NapD, here from the Bacillaceae family, is a small bacterial protein best known as a chaperone that helps the nitrate reductase NapA mature. The sequence below may be a single domain of it. The binder is a 94-residue minibinder, altered by a series of swaps, each tried on the best design so far, called the parent. Structures and outcomes alike are computed: each verdict reflects how a structure prediction model scored the variant's interface, and nothing was measured.

Target sequence: MVISSFIAEFTQKERERVRTELEEFSGVEIHKVIDNTKFILTLEKRTLDESYKTADRMSKISGLTHLCLVYTNFEDEVAGHSQAET

Starting binder sequence: QSIVSEIYKKQKEIMEELLKEKGLEVEEVVDMTLVDEETGEERDVRIVKAIKRGPNGVENAYMLVFFLDEDYWELALEAIEIAEKKVEERRARQ

The predicted pose of the binder on its target:
Amino acid sequence: MVISSFIAEFTQKERERVRTELEEFSGVEIHKVIDNTKFILTLEKRTLDESYKTADRMSKISGLTHLCLVYTNFEDEVAGHSQAET
Amino acid sequence: QSIVSEIYKKQKEIMEELLKEKGLEVEEVVDMTLVDEETGEERDVRIVKAIKRGPNGVENAYMLVFFLDEDYWELALEAIEIAEKKVEERRARQ
Repeated sequence: MVISSFIAEFTQKERERVRTELEEFSGVEIHKVIDNTKFILTLEKRTLDESYKTADRMSKISGLTHLCLVYTNFEDEVAGHSQAET
Repeated sequence: QSIVSEIYKKQKEIMEELLKEKGLEVEEVVDMTLVDEETGEERDVRIVKAIKRGPNGVENAYMLVFFLDEDYWELALEAIEIAEKKVEERRARQ
């Protein structure tokens, strides 16, 4: 399980549209709205690769001016690396 | 000599204290500039690789990105705290 956090930045006019599109992604949760121009959000996925792919898609949302990765854990990568490498 | 230099020093101290409170050990720190390929906008960042040790050795590894821009720095700390709380809640359910 990989949990990442982001700061998403947008103009006030785009806030509700950006929120709606972000929330369509599985594993996304918006935790805070700042100045009506930023969200703090988390993304939960099974693997780091899925997290990267999802973040890449999120970054293409129209009206989003920045999507900045702030934190990611590697818990599953460290504690129980699968020996069946994919 | 400059106010900017003092801000970076203060940010480093707060970062180290937060990591210590969370039981994280710093393994690597890299300062770099990220460039938006479309706009050319530059942002200075500090990337921190950290680990959490438990009774059986390394339990977790983390990559933390701190924006050295004052406007984002406090938001980054809050985003880290939120994510760590969620990780702990998920572990507690397993």

The target's site is built mostly from strands. Its outer strand, from Thr65 to Glu75, offers an exposed backbone along with His66, Cys68, Val70, Tyr71 and Phe74. Beside it lies a greasy patch that includes Ile3, Ile7, Ile34 and Ile40, dotted with charged residues such as Glu9, Glu29, Lys32 and Lys38. In the starting model, the binder's third strand paired with the outer strand through the backbones of Ala61, Met63 and Val65, while its second helix lay over the greasy patch.

### Design 1: positions 43, 64 and 76

This design combined glutamate in place of Arg43, methionine in place of Leu64 and lysine in place of Ala76. Arg43, on the binder's second strand, formed a salt bridge with the target's Glu9 and hydrogen-bonded to His66. Leu64, on the third strand, packed against Tyr71, and Ala76, on the second helix, only grazed Ile7 and Val70.

The triple swap was predicted to compromise affinity for the target, and the parent stayed. The model found no reliable placement for the new side chains. Glutamate at 43 would put negative charge near Glu9, a likely contributor, but the three swaps were not separated.

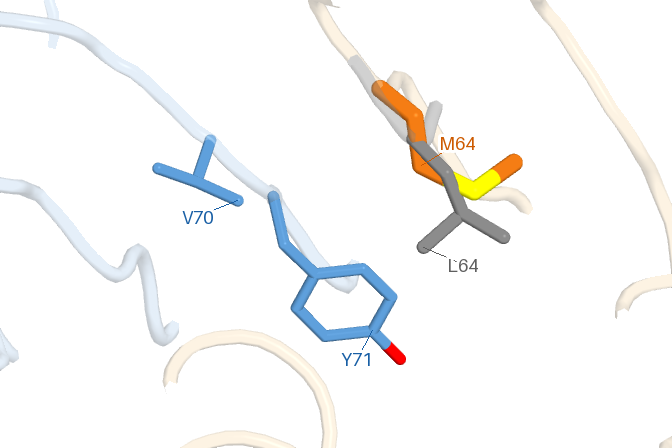
Methionine in place of Leu64, with the target's Val70 and Tyr71; the old side chain is gray, the new one orange and the target's residues blue. These views use one predicted model apiece and draw its polar contacts as dashes; the description keeps to bonds found in a majority of the models.

### Design 2: position 72

Here tryptophan stood in place of Tyr72. On the second helix, the tyrosine packed on the target's Ile7 and Lys38 and hydrogen-bonded to Glu9.

If tested, this variant was expected to come out level with the parent, which was kept. The modelled tryptophan packed on Ile7, Glu9, Lys38 and Cys68, but the hydrogen bond was gone. Broader aromatic contact may have offset the lost polar one.

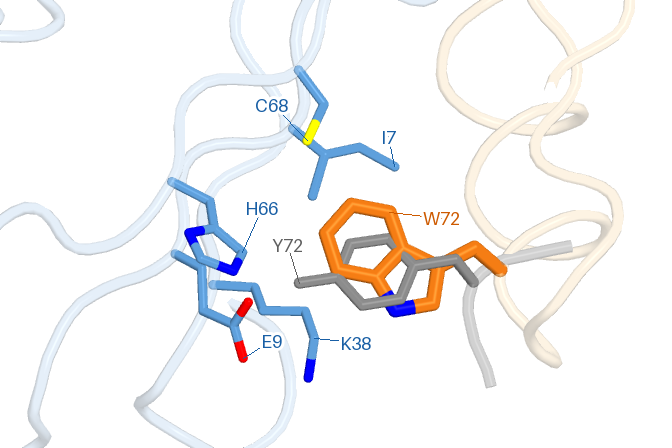
Tryptophan in place of Tyr72, with the target's Ile7, Glu9, Lys38, His66 and Cys68.

### Design 3: position 43

Tyrosine took the place of Arg43, the strand residue that bridged to the target's Glu9 and both packed on and hydrogen-bonded to His66.

Within the binder, this change was predicted to decrease affinity for the target, so the parent was unchanged. No trustworthy pose emerged for the tyrosine. Tyrosine is neutral and cannot replace arginine's positive charge beside Glu9, which probably explains the loss.

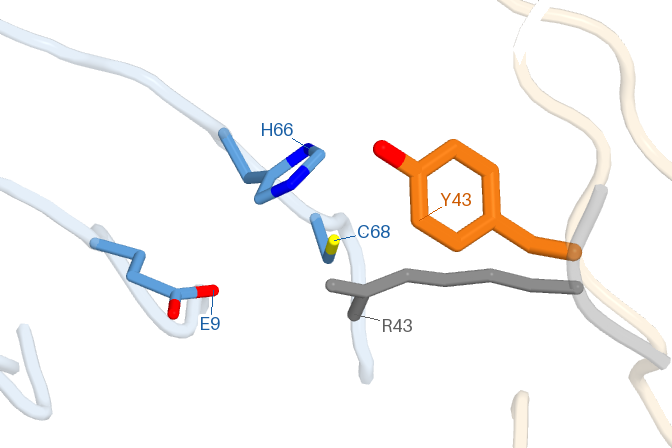
Tyrosine in place of Arg43, laid onto the earlier design's pose, with the target's Glu9, His66 and Cys68.

### Design 4: position 80

This design carried threonine in place of Ile80, a second-helix residue whose side chain packed on the target's Val70 and Tyr71.

The threonine variant was predicted to lose affinity for the target, and the parent stood. Again the model gave no dependable interface. Threonine is smaller and more polar than isoleucine, so it likely filled this greasy spot less well.

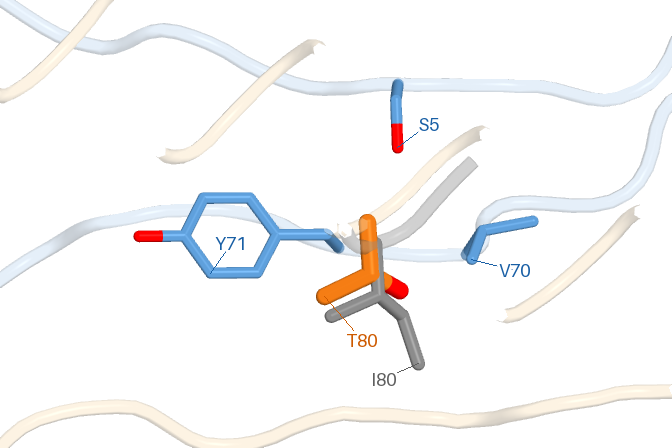
Threonine in place of Ile80, with the target's Ser5, Val70 and Tyr71.

### Design 5: position 79

Tyrosine replaced Ala79, the helix neighbor of Ile80. The alanine packed on the target's Val70, and its backbone hydrogen-bonded to Ser5.

The swap was predicted to compromise affinity severely, and the parent was retained. The tyrosine had no credible resting place in the model. The likely trouble is size: a large ring had to fit where a single methyl group had sat close to the target.

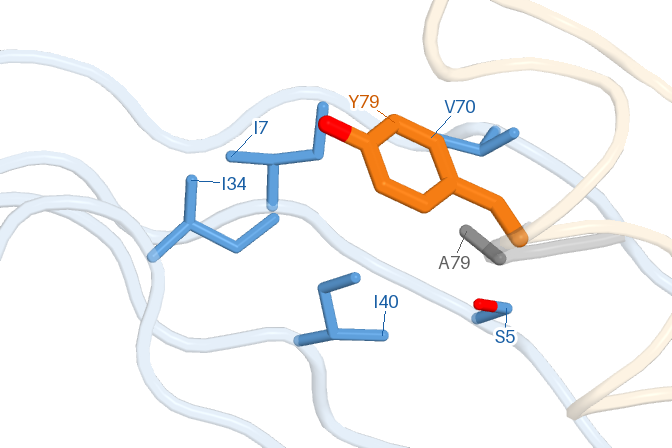
Tyrosine in place of Ala79, with the target's Ser5, Ile7, Ile34, Ile40 and Val70.

### Design 6: position 65

Alanine was put in place of Val65. This third-strand residue packed on the target's Val70 and paired with it backbone to backbone.

If tested, the alanine variant should come out about level with the parent, by the model's estimate, and it was not carried forward. The alanine made only faint contact with Cys68, Leu69 and Val70. The backbone pairings of Ala61 and Met63 also dropped out of the model, and the binder's Glu59 came near Glu75, a like charge. The contacts do not explain why so little was lost.

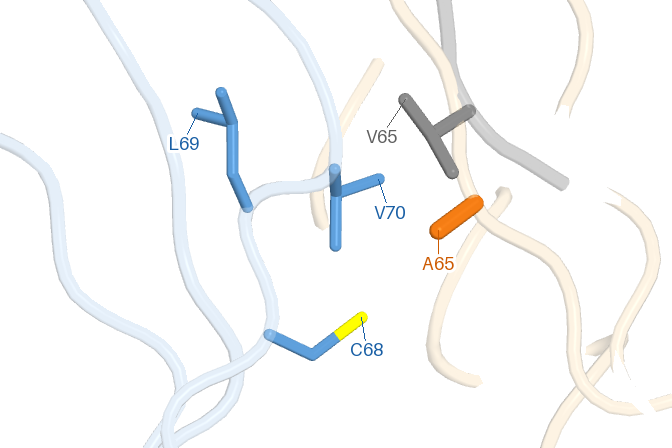
Alanine in place of Val65, with the target's Cys68, Leu69 and Val70.

### Design 7: position 61

Isoleucine replaced Ala61, a third-strand residue that packed on the target's Phe74 and shared a backbone-to-backbone hydrogen bond with it.

Within the binder, this change was predicted to decrease affinity for the target, leaving the parent in place. The isoleucine still packed on Phe74, but the backbone pairing no longer appeared. That lost pairing may be what the extra greasy bulk failed to repay.

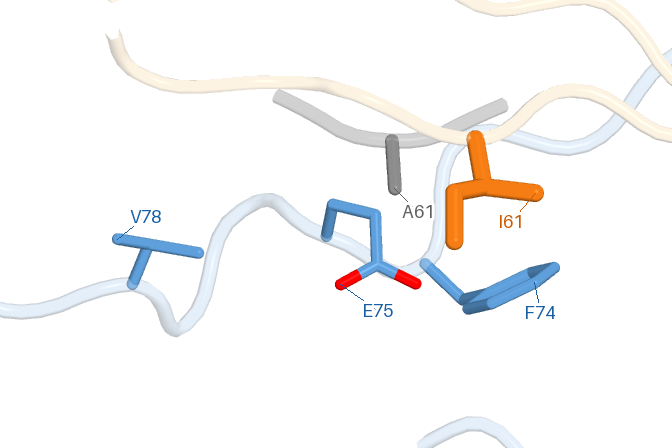
Isoleucine in place of Ala61, with the target's Phe74, Glu75 and Val78.

### Design 8: positions 63, 75 and 87

Three swaps came together: arginine in place of Met63, phenylalanine in place of Leu75 and alanine in place of Val87. Met63, on the third strand, packed on the target's Thr72 and Phe74 and paired with Thr72 through its backbone. On the second helix, Leu75 packed on Ile34 and Lys38, and Val87 on Ile3 and Asn73.

The triple variant was predicted to lose affinity for the target, and the parent remained. No firm pose was found for any of the three new residues. All three altered nonpolar contacts, but which one did the harm cannot be told.

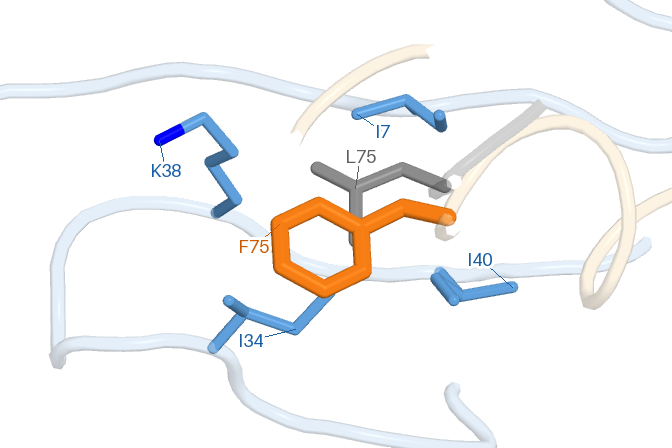
Phenylalanine in place of Leu75, with the target's Ile7, Ile34, Lys38 and Ile40.

### Design 9: position 82

Valine stood in place of Ile82, a second-helix residue that packed on the target's His31.

The swap was predicted to compromise affinity for the target, so the parent was kept. The valine still packed on His31, but elsewhere the salt bridge between the binder's Arg43 and Glu9 was no longer seen. Valine is one carbon shorter than isoleucine, and slightly poorer filling may have contributed.

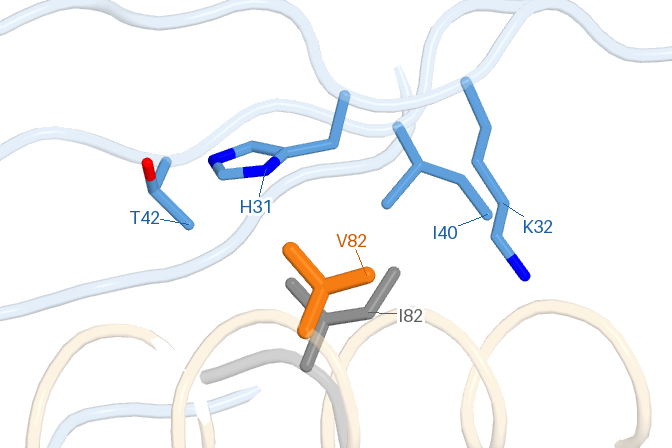
Valine in place of Ile82, with the target's His31, Lys32, Ile40 and Thr42.

### Design 10: position 36

Phenylalanine replaced Asp36. On the binder's first strand, the aspartate made only slight contact with the target's His66.

If tested, this variant should come out far ahead of the parent, the model predicted, and it became the new parent. Phe36 packed on His66 and Cys68. Nearby, the binder's Thr39 gained a hydrogen bond to His66, and Val87 now packed on Tyr71, while Asn60 lost its packing on Glu75. The likely gain came from a broad, nonpolar ring covering a surface that the small charged side chain had left nearly bare.

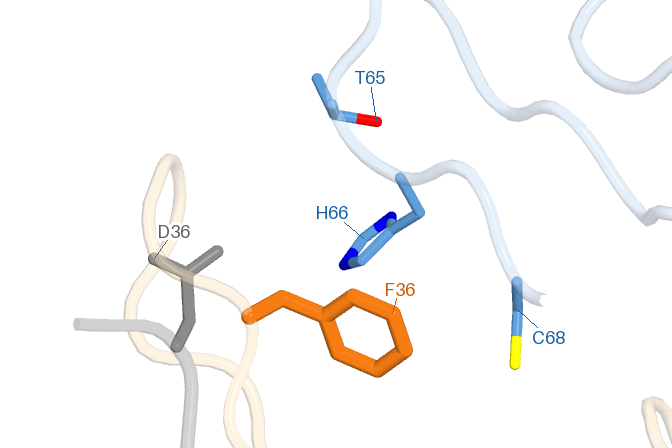
Phenylalanine in place of Asp36, with the target's Thr65, His66 and Cys68.

### Design 11: position 87

Aspartate took the place of Val87, which in the new parent packed on the target's Ile3 and Tyr71 from the second helix.

Within the binder, this change was predicted to decrease affinity for the target, and the parent held. Asp87 packed on Ile3 and hydrogen-bonded to Asn73, but it lost Tyr71 and lay close to the like-charged Glu75. In this setting, that repulsion may have outweighed the new hydrogen bond.

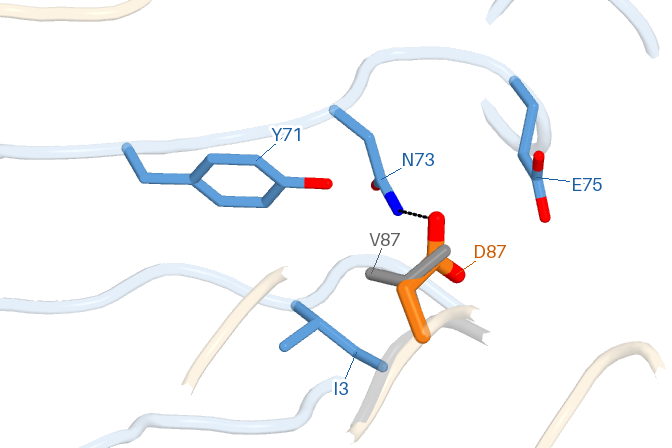
Aspartate in place of Val87, with the target's Ile3, Tyr71, Asn73 and Glu75.

### Design 12: position 38

Lysine replaced Glu38, a loop residue that made only light contact with the target's Leu64 and Thr65.

The lysine variant was predicted to keep the affinity of the parent, which was therefore not replaced. Lys38 of the binder packed on Thr65, and its side chain hydrogen-bonded to the backbone of the target's Ser59, Ile61 and Leu64. Such contacts at a flexible, water-exposed side chain may be worth little overall.

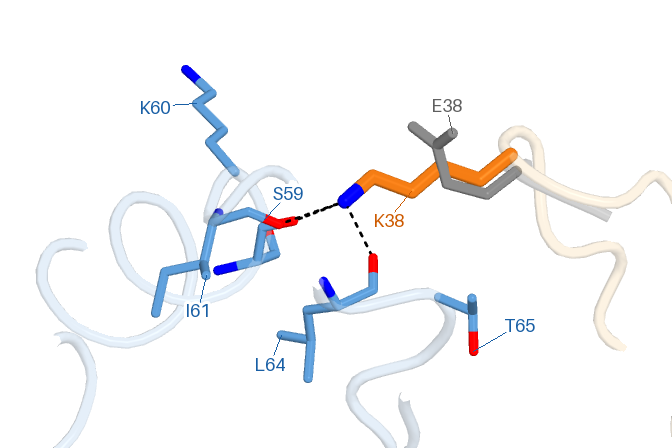
Lysine in place of the binder's Glu38, with the target's Ser59, Lys60, Ile61, Leu64 and Thr65.

### Design 13: position 61

Position 61 came up again, now with histidine in place of Ala61. In the parent, the alanine packed on the target's Phe74 and Glu75 and kept its backbone pairing with Phe74.

The swap was predicted to boost affinity for the target, and this design became the parent. His61 kept both the pairing and the packing on Phe74, though not the contact with Glu75. Elsewhere, the binder's Glu59 now paired backbone to backbone with Asp76, while Met63 lost its packing on Thr72. The longer strand pairing may have helped, but the histidine's own contacts do not account for the gain.

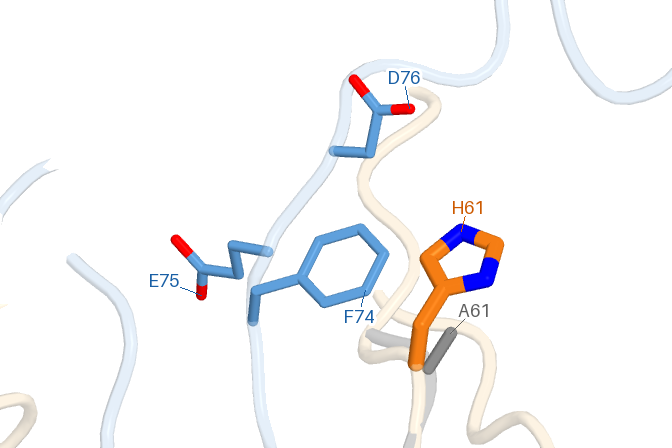
Histidine in place of Ala61, with the target's Phe74, Glu75 and Asp76.

### Design 14: positions 36, 71 and 87

This design joined tryptophan in place of Phe36, glutamate in place of Asp71 and aspartate in place of Val87. Phe36 packed on the target's His66 and Cys68. Asp71, on the second helix, had no steady contact, and Val87 packed on Ile3, Tyr71 and Asn73.

If tested, the triple variant was expected to come out ahead of the parent, and it took over that role. Trp36 held the same two contacts. Glu71 formed a salt bridge with Lys38, though close to the like-charged Asp35, and Asp87 packed on Ile3 and hydrogen-bonded to Asn73. His61 also gained a hydrogen bond to Asp76. The added polar contacts may have helped, but nothing here divides the credit among the swaps.

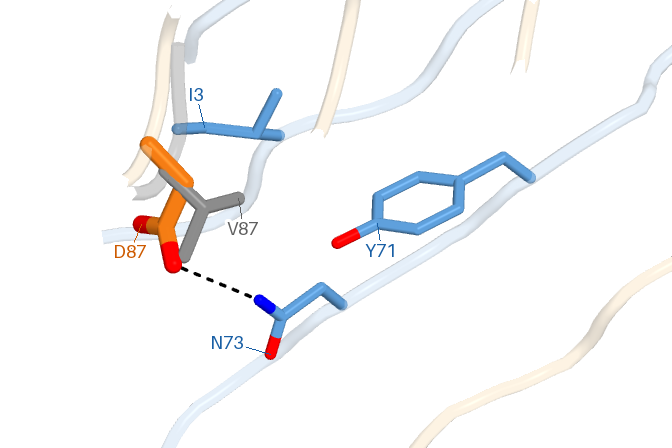
Aspartate in place of Val87, with the target's Ile3, Tyr71 and Asn73.

### Design 15: positions 36, 79 and 84

Phenylalanine returned in place of Trp36, alongside leucine in place of Ala79 and phenylalanine in place of Glu84. Trp36 packed on the target's His66 and Cys68. Ala79 packed on Val70 and held Ser5 through its backbone, while Glu84, also on the second helix, packed on and hydrogen-bonded to Tyr71.

Within the binder, these changes were together predicted to decrease affinity for the target, and the parent stayed. Phe36 kept its contacts, and Phe84 kept its packing but not its hydrogen bond. Leu79 packed on Ser5, Phe6, Ile40 and Val70, but the backbone bond to Ser5 was gone. The lost polar contacts may have mattered, though this design cannot say which swap cost most.

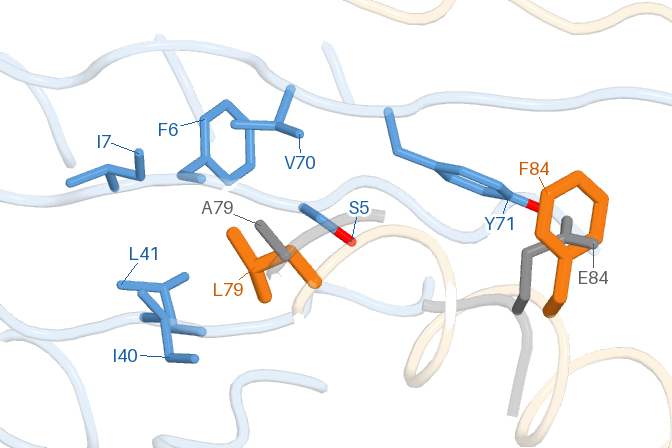
Leucine in place of Ala79 and phenylalanine in place of Glu84, with the target's Ser5, Phe6, Ile7, Ile40, Leu41, Val70 and Tyr71.

### Design 16: position 79

Leucine in place of Ala79 was now tried alone, against the same alanine contacts: packing on the target's Val70 and a backbone hydrogen bond to Ser5.

The leucine variant was predicted to lose a great deal of affinity for the target, and the parent was unmoved. Leu79 again packed on Ser5, Phe6, Ile40 and Val70 without the backbone bond, and Arg43 lost its hydrogen bond to His66. The bulkier side chain probably disturbed a close approach that its added contacts did not repay.

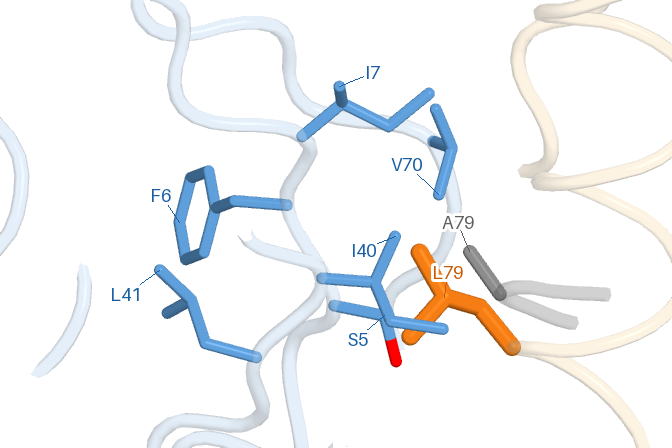
Leucine in place of Ala79, with the target's Ser5, Phe6, Ile7, Ile40, Leu41 and Val70.

### Design 17: position 80

Alanine replaced Ile80, which packed on the target's Val70 and Tyr71.

The swap was predicted to compromise affinity heavily, and the parent remained. Ala80 touched Tyr71 but no longer packed on Val70, and the binder's Asn60 lost its contacts with Asn73 and Glu75. Cutting the side chain to a methyl group likely left greasy surface poorly covered.

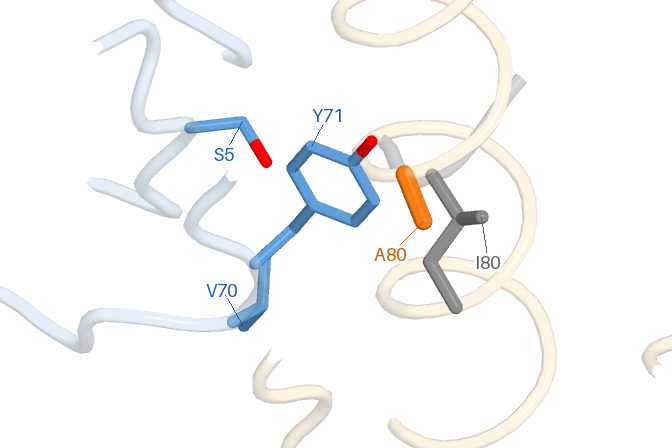
Alanine in place of Ile80, with the target's Ser5, Val70 and Tyr71.

### Design 18: position 64

Alanine replaced Leu64, the third-strand residue packed on the target's Tyr71.

If tested, this variant should come out far behind the parent, the model predicted, so the parent was kept. Ala64 only skimmed Val70 and Tyr71. Met63 and Phe67 picked up packing on Thr72 and Cys68, but that evidently did not compensate. The simplest inference is lost nonpolar bulk against the tyrosine ring.

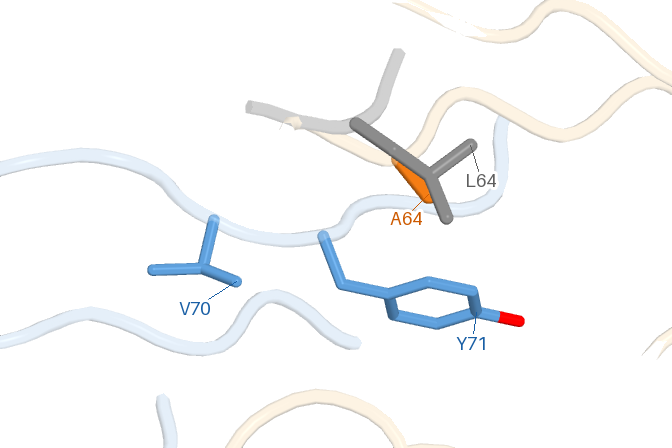
Alanine in place of Leu64, with the target's Val70 and Tyr71.

### Design 19: positions 65, 67 and 84

The swaps were tyrosine in place of Val65, leucine in place of Phe67 and aspartate in place of Glu84. Val65 packed on the target's Leu69 and Val70 and paired with Val70 through its backbone. Phe67, on the same strand, made slight contact with Cys68 and Val70, and Glu84 packed on and hydrogen-bonded to Tyr71.

Within the binder, the combined change was predicted to decrease affinity for the target sharply, and the parent was kept. The model gave no reliable pose, so the contacts cannot show which swap was to blame.

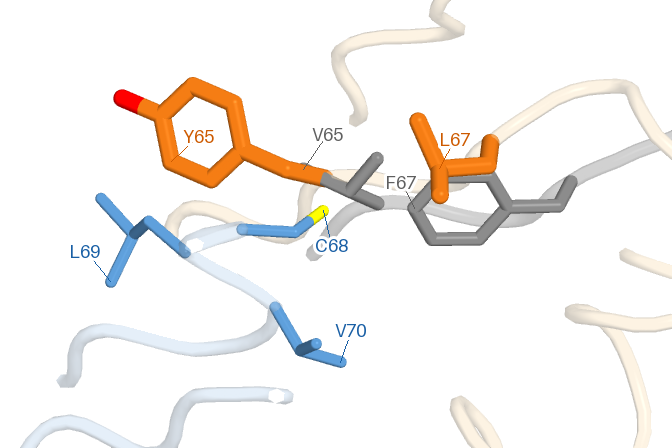
Tyrosine in place of Val65 and leucine in place of Phe67, with the target's Cys68, Leu69 and Val70.

### The best design

The best prediction belonged to design 14, modelled as far better than the starting binder. It differs from the start by Trp36, His61, Glu71 and Asp87.

Final binder sequence: QSIVSEIYKKQKEIMEELLKEKGLEVEEVVDMTLVWEETGEERDVRIVKAIKRGPNGVENHYMLVFFLDEEYWELALEAIEIAEKKDEERRARQ

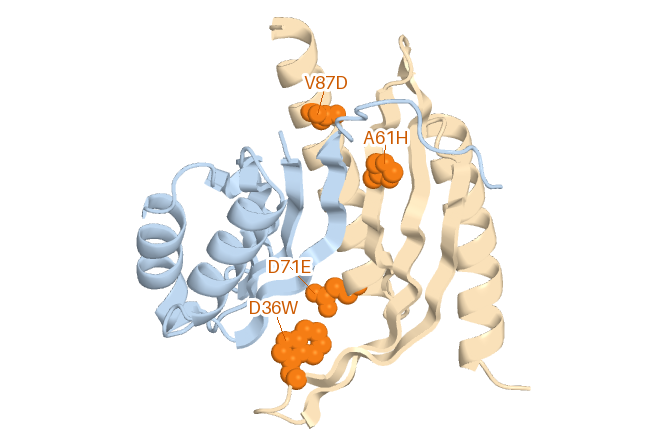
The whole final complex, with the target in pale blue, the binder in pale orange and the side chains that differ from the start as orange spheres.

### What this target wants from a binder

The predictions favor an aromatic side chain at position 36, over the target's His66 and Cys68. Phenylalanine far outdid aspartate there; whether tryptophan improves on it was never isolated.

They favor nonpolar bulk at 64 and 80, against Tyr71 and Val70, and isoleucine over valine at 82, by His31. Position 79 wants to stay small: leucine and tyrosine both fared far worse alone than alanine. Position 72 accepted either tyrosine or tryptophan.

Arginine suits position 43, facing Glu9 and His66; neutral tyrosine was predicted worse, and glutamate appeared only in a losing combination. On the pairing strand, histidine was favored at 61 and isoleucine was not, while 65 tolerated alanine.

Some lessons stay open. Aspartate at 87 was predicted to hurt alone in one parent, yet belonged to a winning trio in a later one, so its value seems to depend on its surroundings. Glutamate at 71, near Lys38, was seen only in that trio. The changes at 84 came only within losing combinations.

Above all, the predictions warn against counting contacts. Leucine at 79 and lysine at 38 both added them without any predicted gain. What they favor is greasy surface covered by side chains of the right size, charges matched to their partners, and a backbone pairing left undisturbed.